# Side-chain changes in a minibinder against adenine phosphoribosyltransferase

The starting design is an 83-residue helical minibinder, modelled with its second helix lying against adenine phosphoribosyltransferase from Ureaplasma parvum serovar 3.

Target sequence: MINIDYIKSKIRDVPDFPKKGIVFKDITPLFLEPKIIEKIVDDFADFAKSLNIDAIIGAESRGFLFAAPLSIKLNKPFILVRKPNKLPNDVYSAEYTLEYGSSRVEMHKDALKPNQRVLIVDDLLATGGTVAAIENLVRQAKGIVAGSVYLIRLGFLKGEEKLSGKVHALINY

Starting binder: MLSPEELERRIRIFRKLAQWLTPEEALSLAWAYQRFIDNPDDPEAVREFKEAVRAALEALRERGGPGLSPEELEDLEAWLRSQ

The two are predicted to dock like this:
């Protein structure tokens, strides 16, 4: 059984990072306890098992930290989505624009086949812009977004309204 | 303390603020807000939440403003000055 309060207690406050006045919520201490990560990955795997997943997409960089062990647990391919100019070879590109700026993400053109079902993995669902762009990449590849999972969801931002598929998060605000 | 109407207004304002924040800034604000809601009588939780809101406003000022109407900004600032 997952103890949400214990997981929250391991997320470290870093005052004034990256700017004065911001308290960064650092999840890296979670990775010092492999049993916590195992339980998080088990929770994501349980959510995913009814979705008939063919592949897992992890978003750079913290999404990778959960996508890799989940890929092993489910025995499914792990597809990387990265910021511009990080992936070699041919890529699909998608971007989204939000009030604070825009973001662009890339995925290898040969990573998905048509009609493959994917699970998207990231650490945080806020306004949903990054994941919406990832869903665009999946559509360009003619894949299907079955769902997405997150360590943390900021539910009051209603970011999931931009997304297709089922959304699951371990910690909800 | 907070009336249902005031809570609804605060949520709308926070959602507007978050559209102008990076995901990490939005998480910082949301975490402080949730702690305050869970512990409304704890002076530390109140103080931390108000400080988080002040920090978000300062970050947005550096980006050319918070994206709030003058009325919304005044309402928020009056609350920040209150006890």
């Amino acid at each position: 059984m997952i103890n949400i309060d214990y997981i929250k207690s391991k997320i470290r406050d870093v005052p004034d990072f990256p700017k004065k006045g911001i308290v960064f919520k650092d999840i890296t201490p979670l990775f010092l306890e492999p049993k916590i990560i195992e339980k998080i990955v088990d929770d994501f795997a349980d959510f995913a098992k009814s979705l008939n997943i063919d592949a897992i997409i992890g978003a750079e960089s913290r999404g990778f930290l959960f996508a890799a062990p989940l890929s092993i647990k489910l025995n499914k391919p792990f597809i990387l989505v990265r910021k511009p100019n990080k992936l070699p070879n041919d890529v699909y590109s998608a971007e989204y624009t939000l009030e604070y700026g825009s973001s662009r993400v890339e995925m290898h053109k040969d990573a998905l086949k048509p009609n493959q079902r994917v699970l998207i993995v990231d650490d945080l669902l806020a306004t949903g812009g990054t994941v919406a762009a990832i869903e665009n990449l999946v559509r360009q590849a003619k894949g299907i977004v079955a769902g997405s999972v997150y360590l943390i969801r900021l539910g009051f931002l209603k970011g999931e309204e931009k997304l297709s598929g089922k959304v699951h998060a371990l910690i909800n605000y | 303390m907070l009336s249902p109407e005031e809570l609804e207004r605060r949520i709308r304002i926070f959602r507007k603020l978050a559209q102008w924040l990076t995901p990490e800034e939005a998480l910082s604000l949301a975490w402080a807000y949730q702690r305050f809601i869970d512990n409304p009588d704890d002076p530390e939780a109140v103080r931390e939440f108000k400080e988080a809101v002040r920090a978000a406003l300062e970050a947005l000022r550096e980006r050319g403003g918070p994206g709030l109407s003058p009325e919304e900004l005044e309402d928020l600032e009056a609350w920040l000055r209150s006890q």

On that helix, L27 sits among target K25, L124, I152, L154 and Y173. Binder S28 hydrogen-bonds to the backbone of target V23, and binder W31 lies against target K8, K25 and Y173. From the first helix, R15 hydrogen-bonds to the backbone of target F156, and W20 rests on target loop residue E99. All structures and binding effects here come from computation rather than measurement.

1. Q34→I/E62→Y is predicted to weaken binding relative to the start. Binder Q34 on the second helix rests against target Y173, while E62 on the third only grazes target K19. The mutant cannot be placed reliably on the target, so its contacts are unknown and neither change can be singled out.

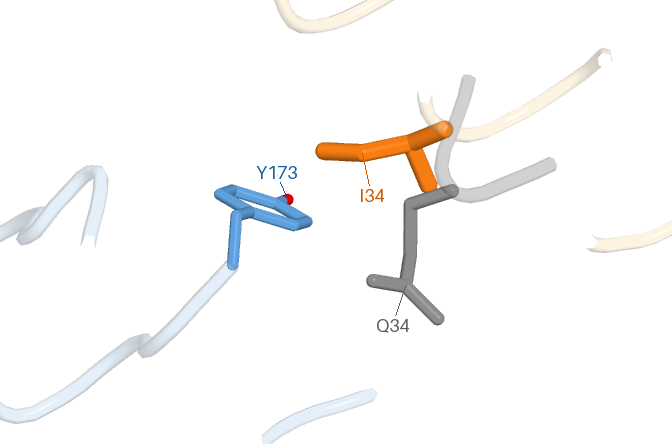
Q34→I beside target Y173, with the old side chain in gray, the new one in orange and the target in blue. The close-ups each come from a single predicted structure, whose polar contacts are dashed; the description keeps to bonds found in a majority of the models.

2. With S28→L, predicted affinity falls. The small serine fits against target V23 and bonds to its backbone. Leucine loses the hydroxyl and may be too bulky for this spot, though the model gives no dependable placement to confirm it.

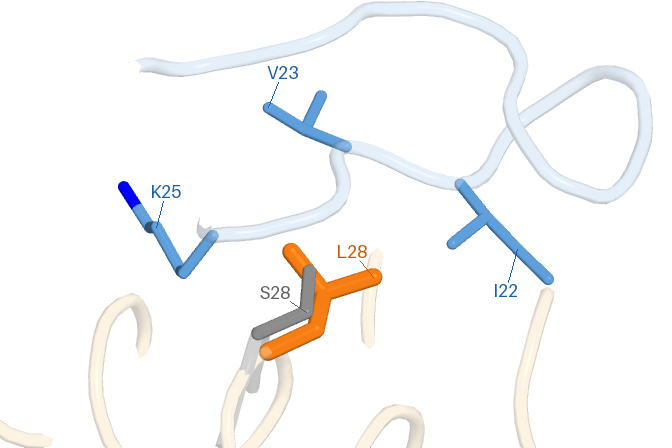
S28→L with target I22, V23 and K25.

3. Y33→W is predicted to strengthen binding and is carried forward. Neither ring at this second-helix position holds a steady contact with the target. Elsewhere, binder R15 gains contact with target K158 and binder R63 with target Y100, so the larger ring may act indirectly, by adjusting how the helices sit.

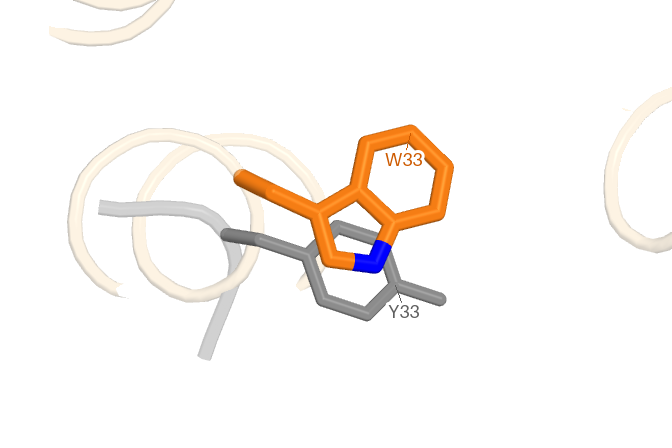
Y33→W, with no target residue near enough to be drawn.

4. A26→I lowers predicted affinity. This second-helix alanine just reaches target L154 and L157. Those leucines might seem to invite a larger hydrophobic group, but the mutant has no reliable bound arrangement, perhaps because there is too little room for a branched side chain.

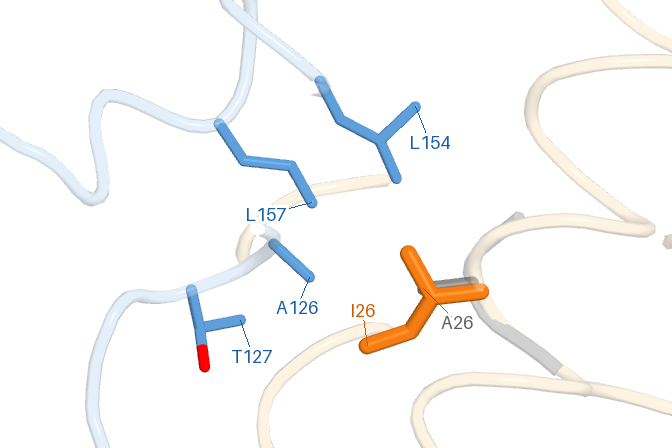
A26→I with target A126, T127, L154 and L157.

5. Q19→D is predicted to weaken binding. The neutral glutamine on the first helix lies against target E99. Aspartate puts a negative charge beside that glutamate, making repulsion the likely cost.

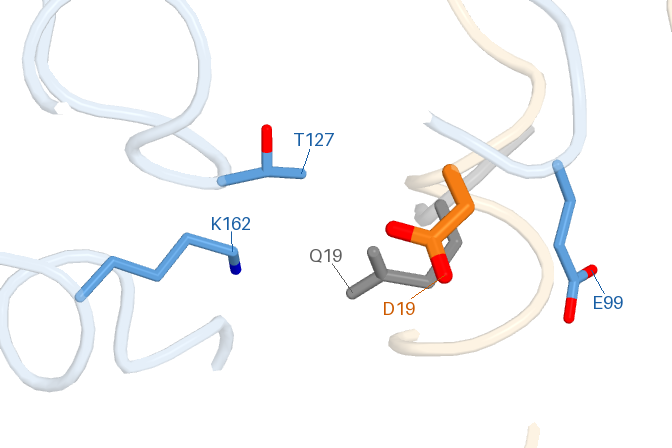
Q19→D with target E99, T127 and K162.

6. For W20→G/W31→E/E51→R, predicted affinity rises, and the mutant becomes the best design so far. Where W31 only leans on target K25 and Y173, glutamate forms a salt bridge with the lysine and a hydrogen bond to the tyrosine, despite the nearby negative charge of target D13. Glycine gives up most of the contact with target E99 and Y100, and R51 on the third helix finds no steady partner. Binder Q19 also gains a hydrogen bond to the backbone of target L157. The polar pairing at position 31 is a plausible source of the gain, but it is not tested alone.

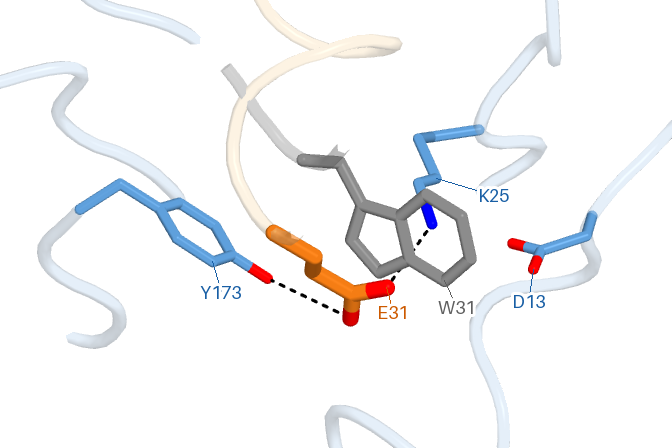
W31→E with target D13, K25 and Y173.

7. G20→W is predicted to strengthen binding, so the starting tryptophan returns and stays. Both it and binder Q19 now rest on target E99, although binder S28 loses its hydrogen bond to target V23. The benefit could come from the added contact or from replacing a flexible glycine at the end of the first helix.

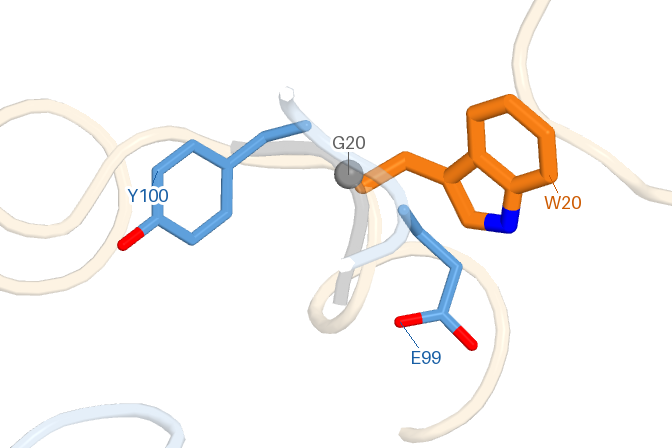
G20→W with target E99 and Y100.

8. With L21→I/E31→D, predicted affinity falls sharply. Aspartate keeps the glutamate's links to target K25 and Y173, and either residue at binder loop position 21 only brushes target Y100. These contacts do not explain the drop. Binder Q19 does come away from target E99, and binder A30 from target F156, which suggests a small rearrangement.

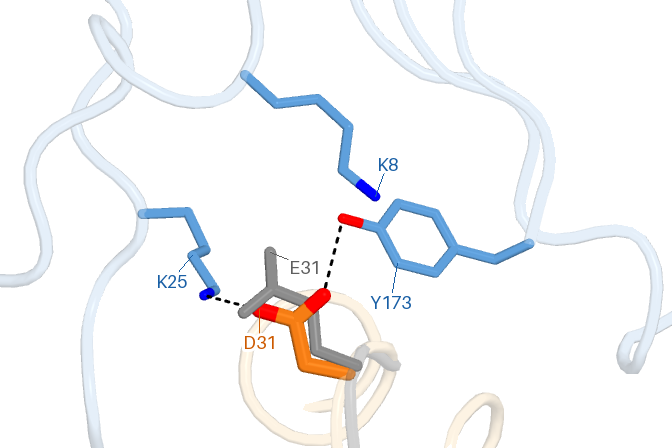
E31→D with target K8, K25 and Y173.

9. R15→E/A18→M/E25→K is predicted to weaken binding greatly. The changes remove the arginine that bonds to target F156, enlarge a first-helix alanine close to target F156 and L157, and reverse a second-helix charge beside target I22. Any of these could hurt, and the modelled complex is too uncertain to tell them apart.

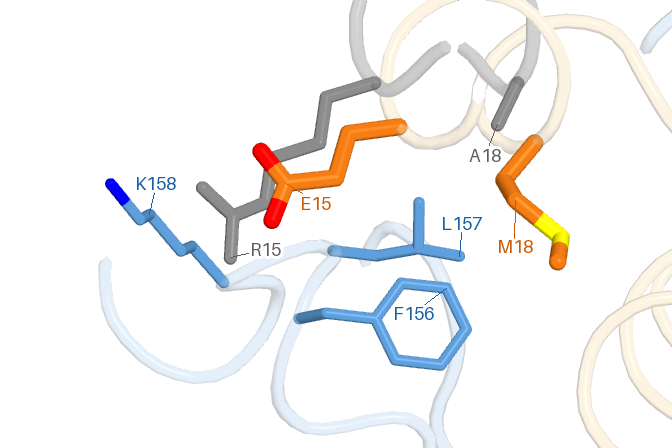
R15→E/A18→M with target F156, L157 and K158.

10. L29→H/E31→D raises predicted affinity, and both changes are kept. Binder D31 retains the salt bridge to target K25 and the hydrogen bond to target Y173. On the same helix, L29 grazes target F156, whereas histidine has no steady target contact. Binder W33 and Q34 now reach target Y173 and binder T22 meets target Y100, while some contacts go, including a salt bridge from binder E62 to target K19. Mutant 8 shares the aspartate, so the opposite outcomes seem to turn on the accompanying change at position 21 or 29.

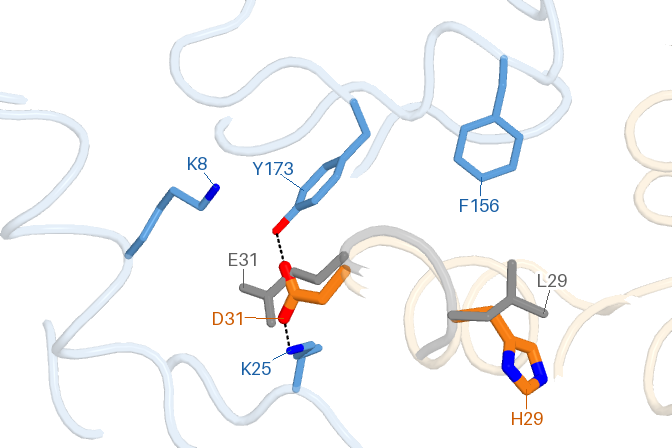
L29→H/E31→D with target K8, K25, F156 and Y173.

11. S28→R/D31→E/W33→I is predicted to weaken binding. Arginine loses the serine's close fit against target I22 and V23. Glutamate touches target Y173 but makes neither of the aspartate's polar links, and isoleucine reaches target F156 without Y173. Since glutamate makes those links in earlier designs, its neighbours may be disturbing it here.

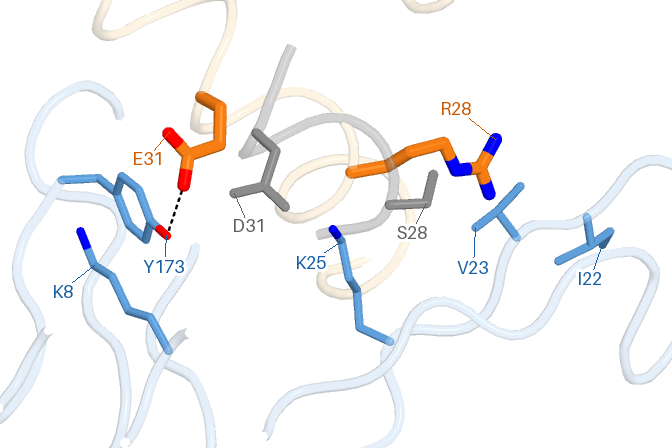
S28→R/D31→E with target K8, I22, V23, K25 and Y173.

12. With A18→W/W20→Y/L27→W, predicted affinity falls. Binder W18 presses on target L157, Y20 keeps the contact with target E99, and W27 adds target I11 and I27 to the leucine's partners. However, binder F14 leaves target F156, binder W33 leaves target Y173, and binder Q19 loses its bond to target L157. The extra bulk may gain contacts at the expense of more useful ones.

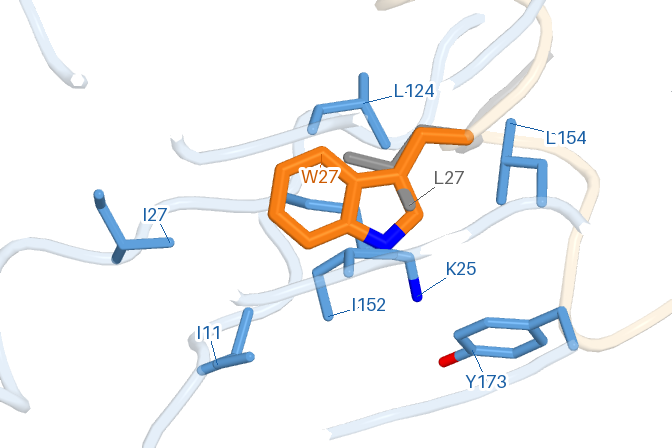
L27→W with target I11, K25, I27, L124, I152, L154 and Y173.

13. W20→A leaves predicted affinity about the same, and the best design so far keeps its tryptophan. Alanine hardly reaches target E99 or Y100, so the ring's contact with E99 appears dispensable. The gain in mutant 7 may therefore owe more to removing glycine, which supports a helix less well than either residue.

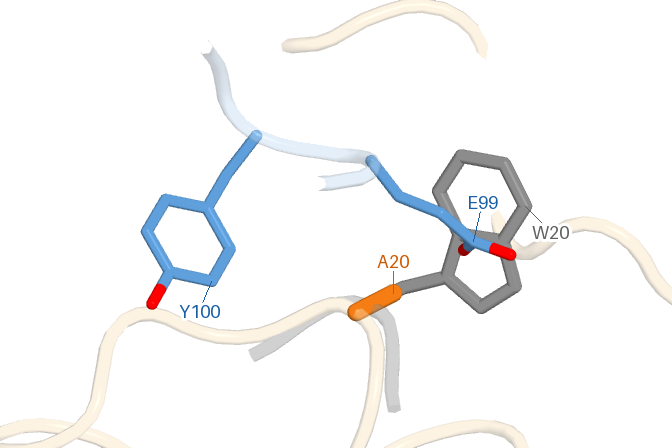
W20→A with target E99 and Y100.

14. R15→T/Q19→T brings a large fall in predicted affinity. The long arginine and glutamine side chains hydrogen-bond to the backbone of target F156 and L157, respectively. The threonines only skim that surface and make neither bond, probably because they are too short. How the loss divides between them is unknown.

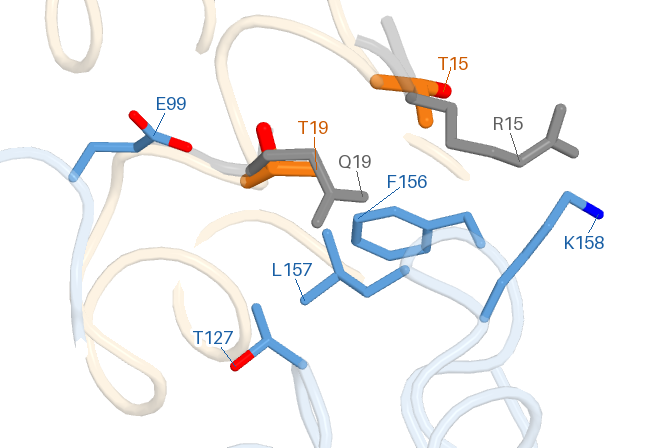
R15→T/Q19→T with target E99, T127, F156, L157 and K158.

15. L27→A/S28→E/D31→Y is predicted to weaken binding severely. Alanine all but vacates the hydrophobic patch of target L124, I152 and L154. The binder shifts, and Y31 occupies that patch without the aspartate's salt bridge or hydrogen bond. Binder E28 keeps contact with target I22 but not V23. Covering the patch from another position does not appear to make up for these losses.

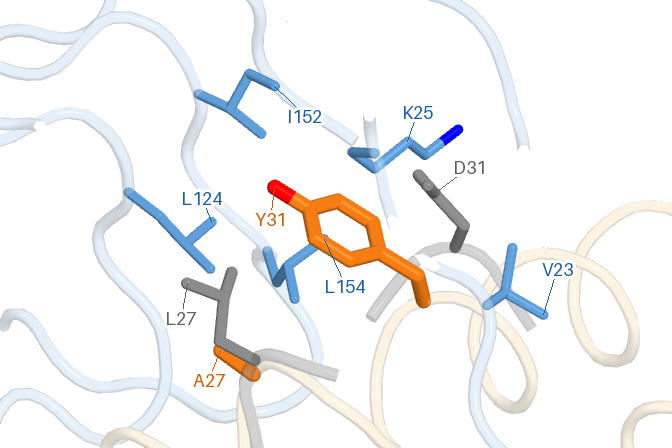
L27→A/D31→Y with target V23, K25, L124, I152 and L154, the old binder overlaid on the new pose.

16. With W33→L, predicted affinity falls. In the best design so far, the tryptophan spans target F156 and Y173. Leucine reaches only F156, and binder Q34 also loses target Y173. The broad indole ring seems to support this edge of the interface better than a smaller side chain can.

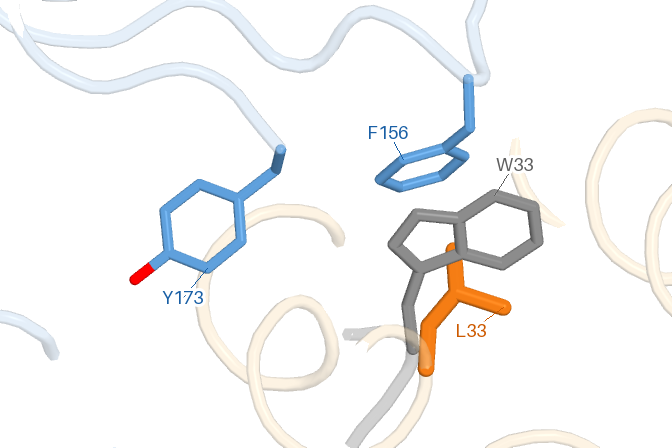
W33→L with target F156 and Y173.

17. R15→L/Q19→Y/D31→H is predicted to weaken binding greatly. It replaces the residues that bond to the backbone of target F156 and L157, along with the acid paired with target K25. No trustworthy placement emerges, so the loss of these polar anchors is only a likely explanation.

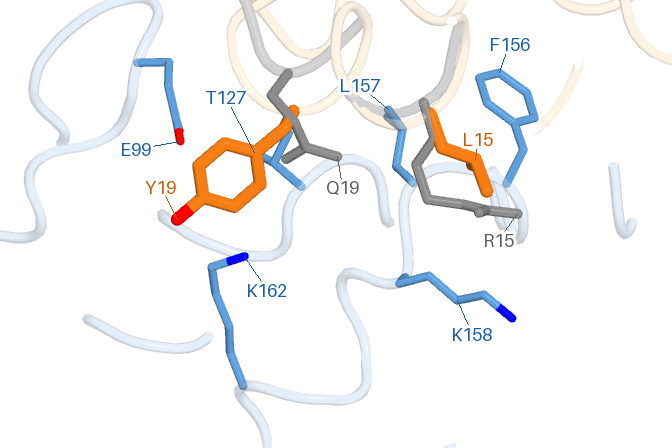
R15→L/Q19→Y overlaid on the earlier design's pose, with target E99, T127, F156, L157, K158 and K162.

18. For R15→K/W20→L, predicted affinity drops steeply. Leucine still rests on target E99, but lysine holds none of the arginine's contacts, and binder F14 also loses target F156. Because position 20 tolerates alanine, the lysine is the likelier cause, though it is not isolated. It keeps the positive charge but lacks arginine's flat, hydrogen-bonding guanidinium group.

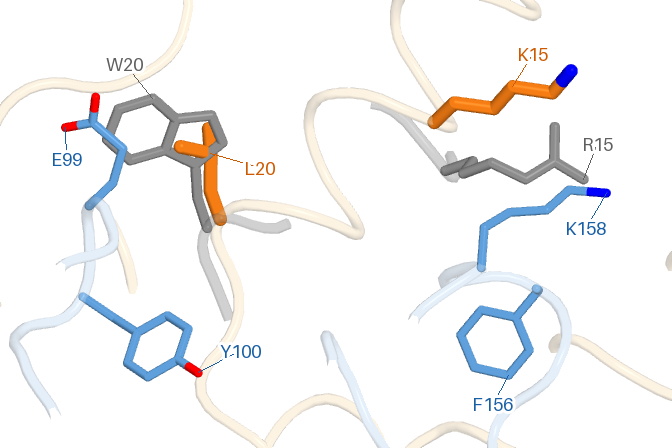
R15→K/W20→L with target E99, Y100, F156 and K158.

The best design overall is mutant 10, which differs from the start by L29→H/W31→D/Y33→W/E51→R. Its predicted binding is far stronger than the start's, and its interface is modelled with confidence.

Final binder: MLSPEELERRIRIFRKLAQWLTPEEALSHADAWQRFIDNPDDPEAVREFKRAVRAALEALRERGGPGLSPEELEDLEAWLRSQ

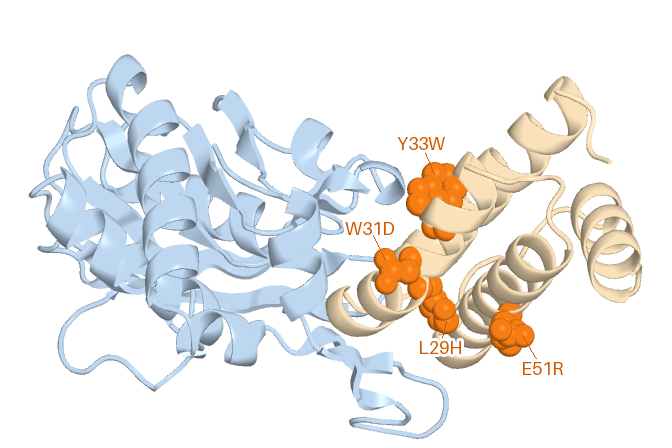
The final complex, with the target in pale blue, the binder in pale orange and the side chains that differ from the start as orange spheres.

Against this target, the predictions favor a second helix that combines a hydrophobic centre with polar anchors. That means leucine at binder position 27 for target L124, I152 and L154, a small serine at 28 beside target I22 and V23, and an acid at 31 for target K25 and Y173. Tryptophan at 33, next to target F156 and Y173, outperforms both tyrosine and leucine in single changes. On the first helix, the predictions favor arginine at 15 and glutamine at 19, which reach the backbone of target F156 and L157. The evidence for positions 15, 27 and 31 comes from combined changes, and binder H29 and R51 have no demonstrated benefit of their own.

The predictions argue against an acid at binder position 19 beside target E99, extra bulk at 26 or 28, and glycine at 20, where alanine and tryptophan do about equally well. They also disfavor adding large side chains where the new contacts come at the cost of existing hydrogen bonds.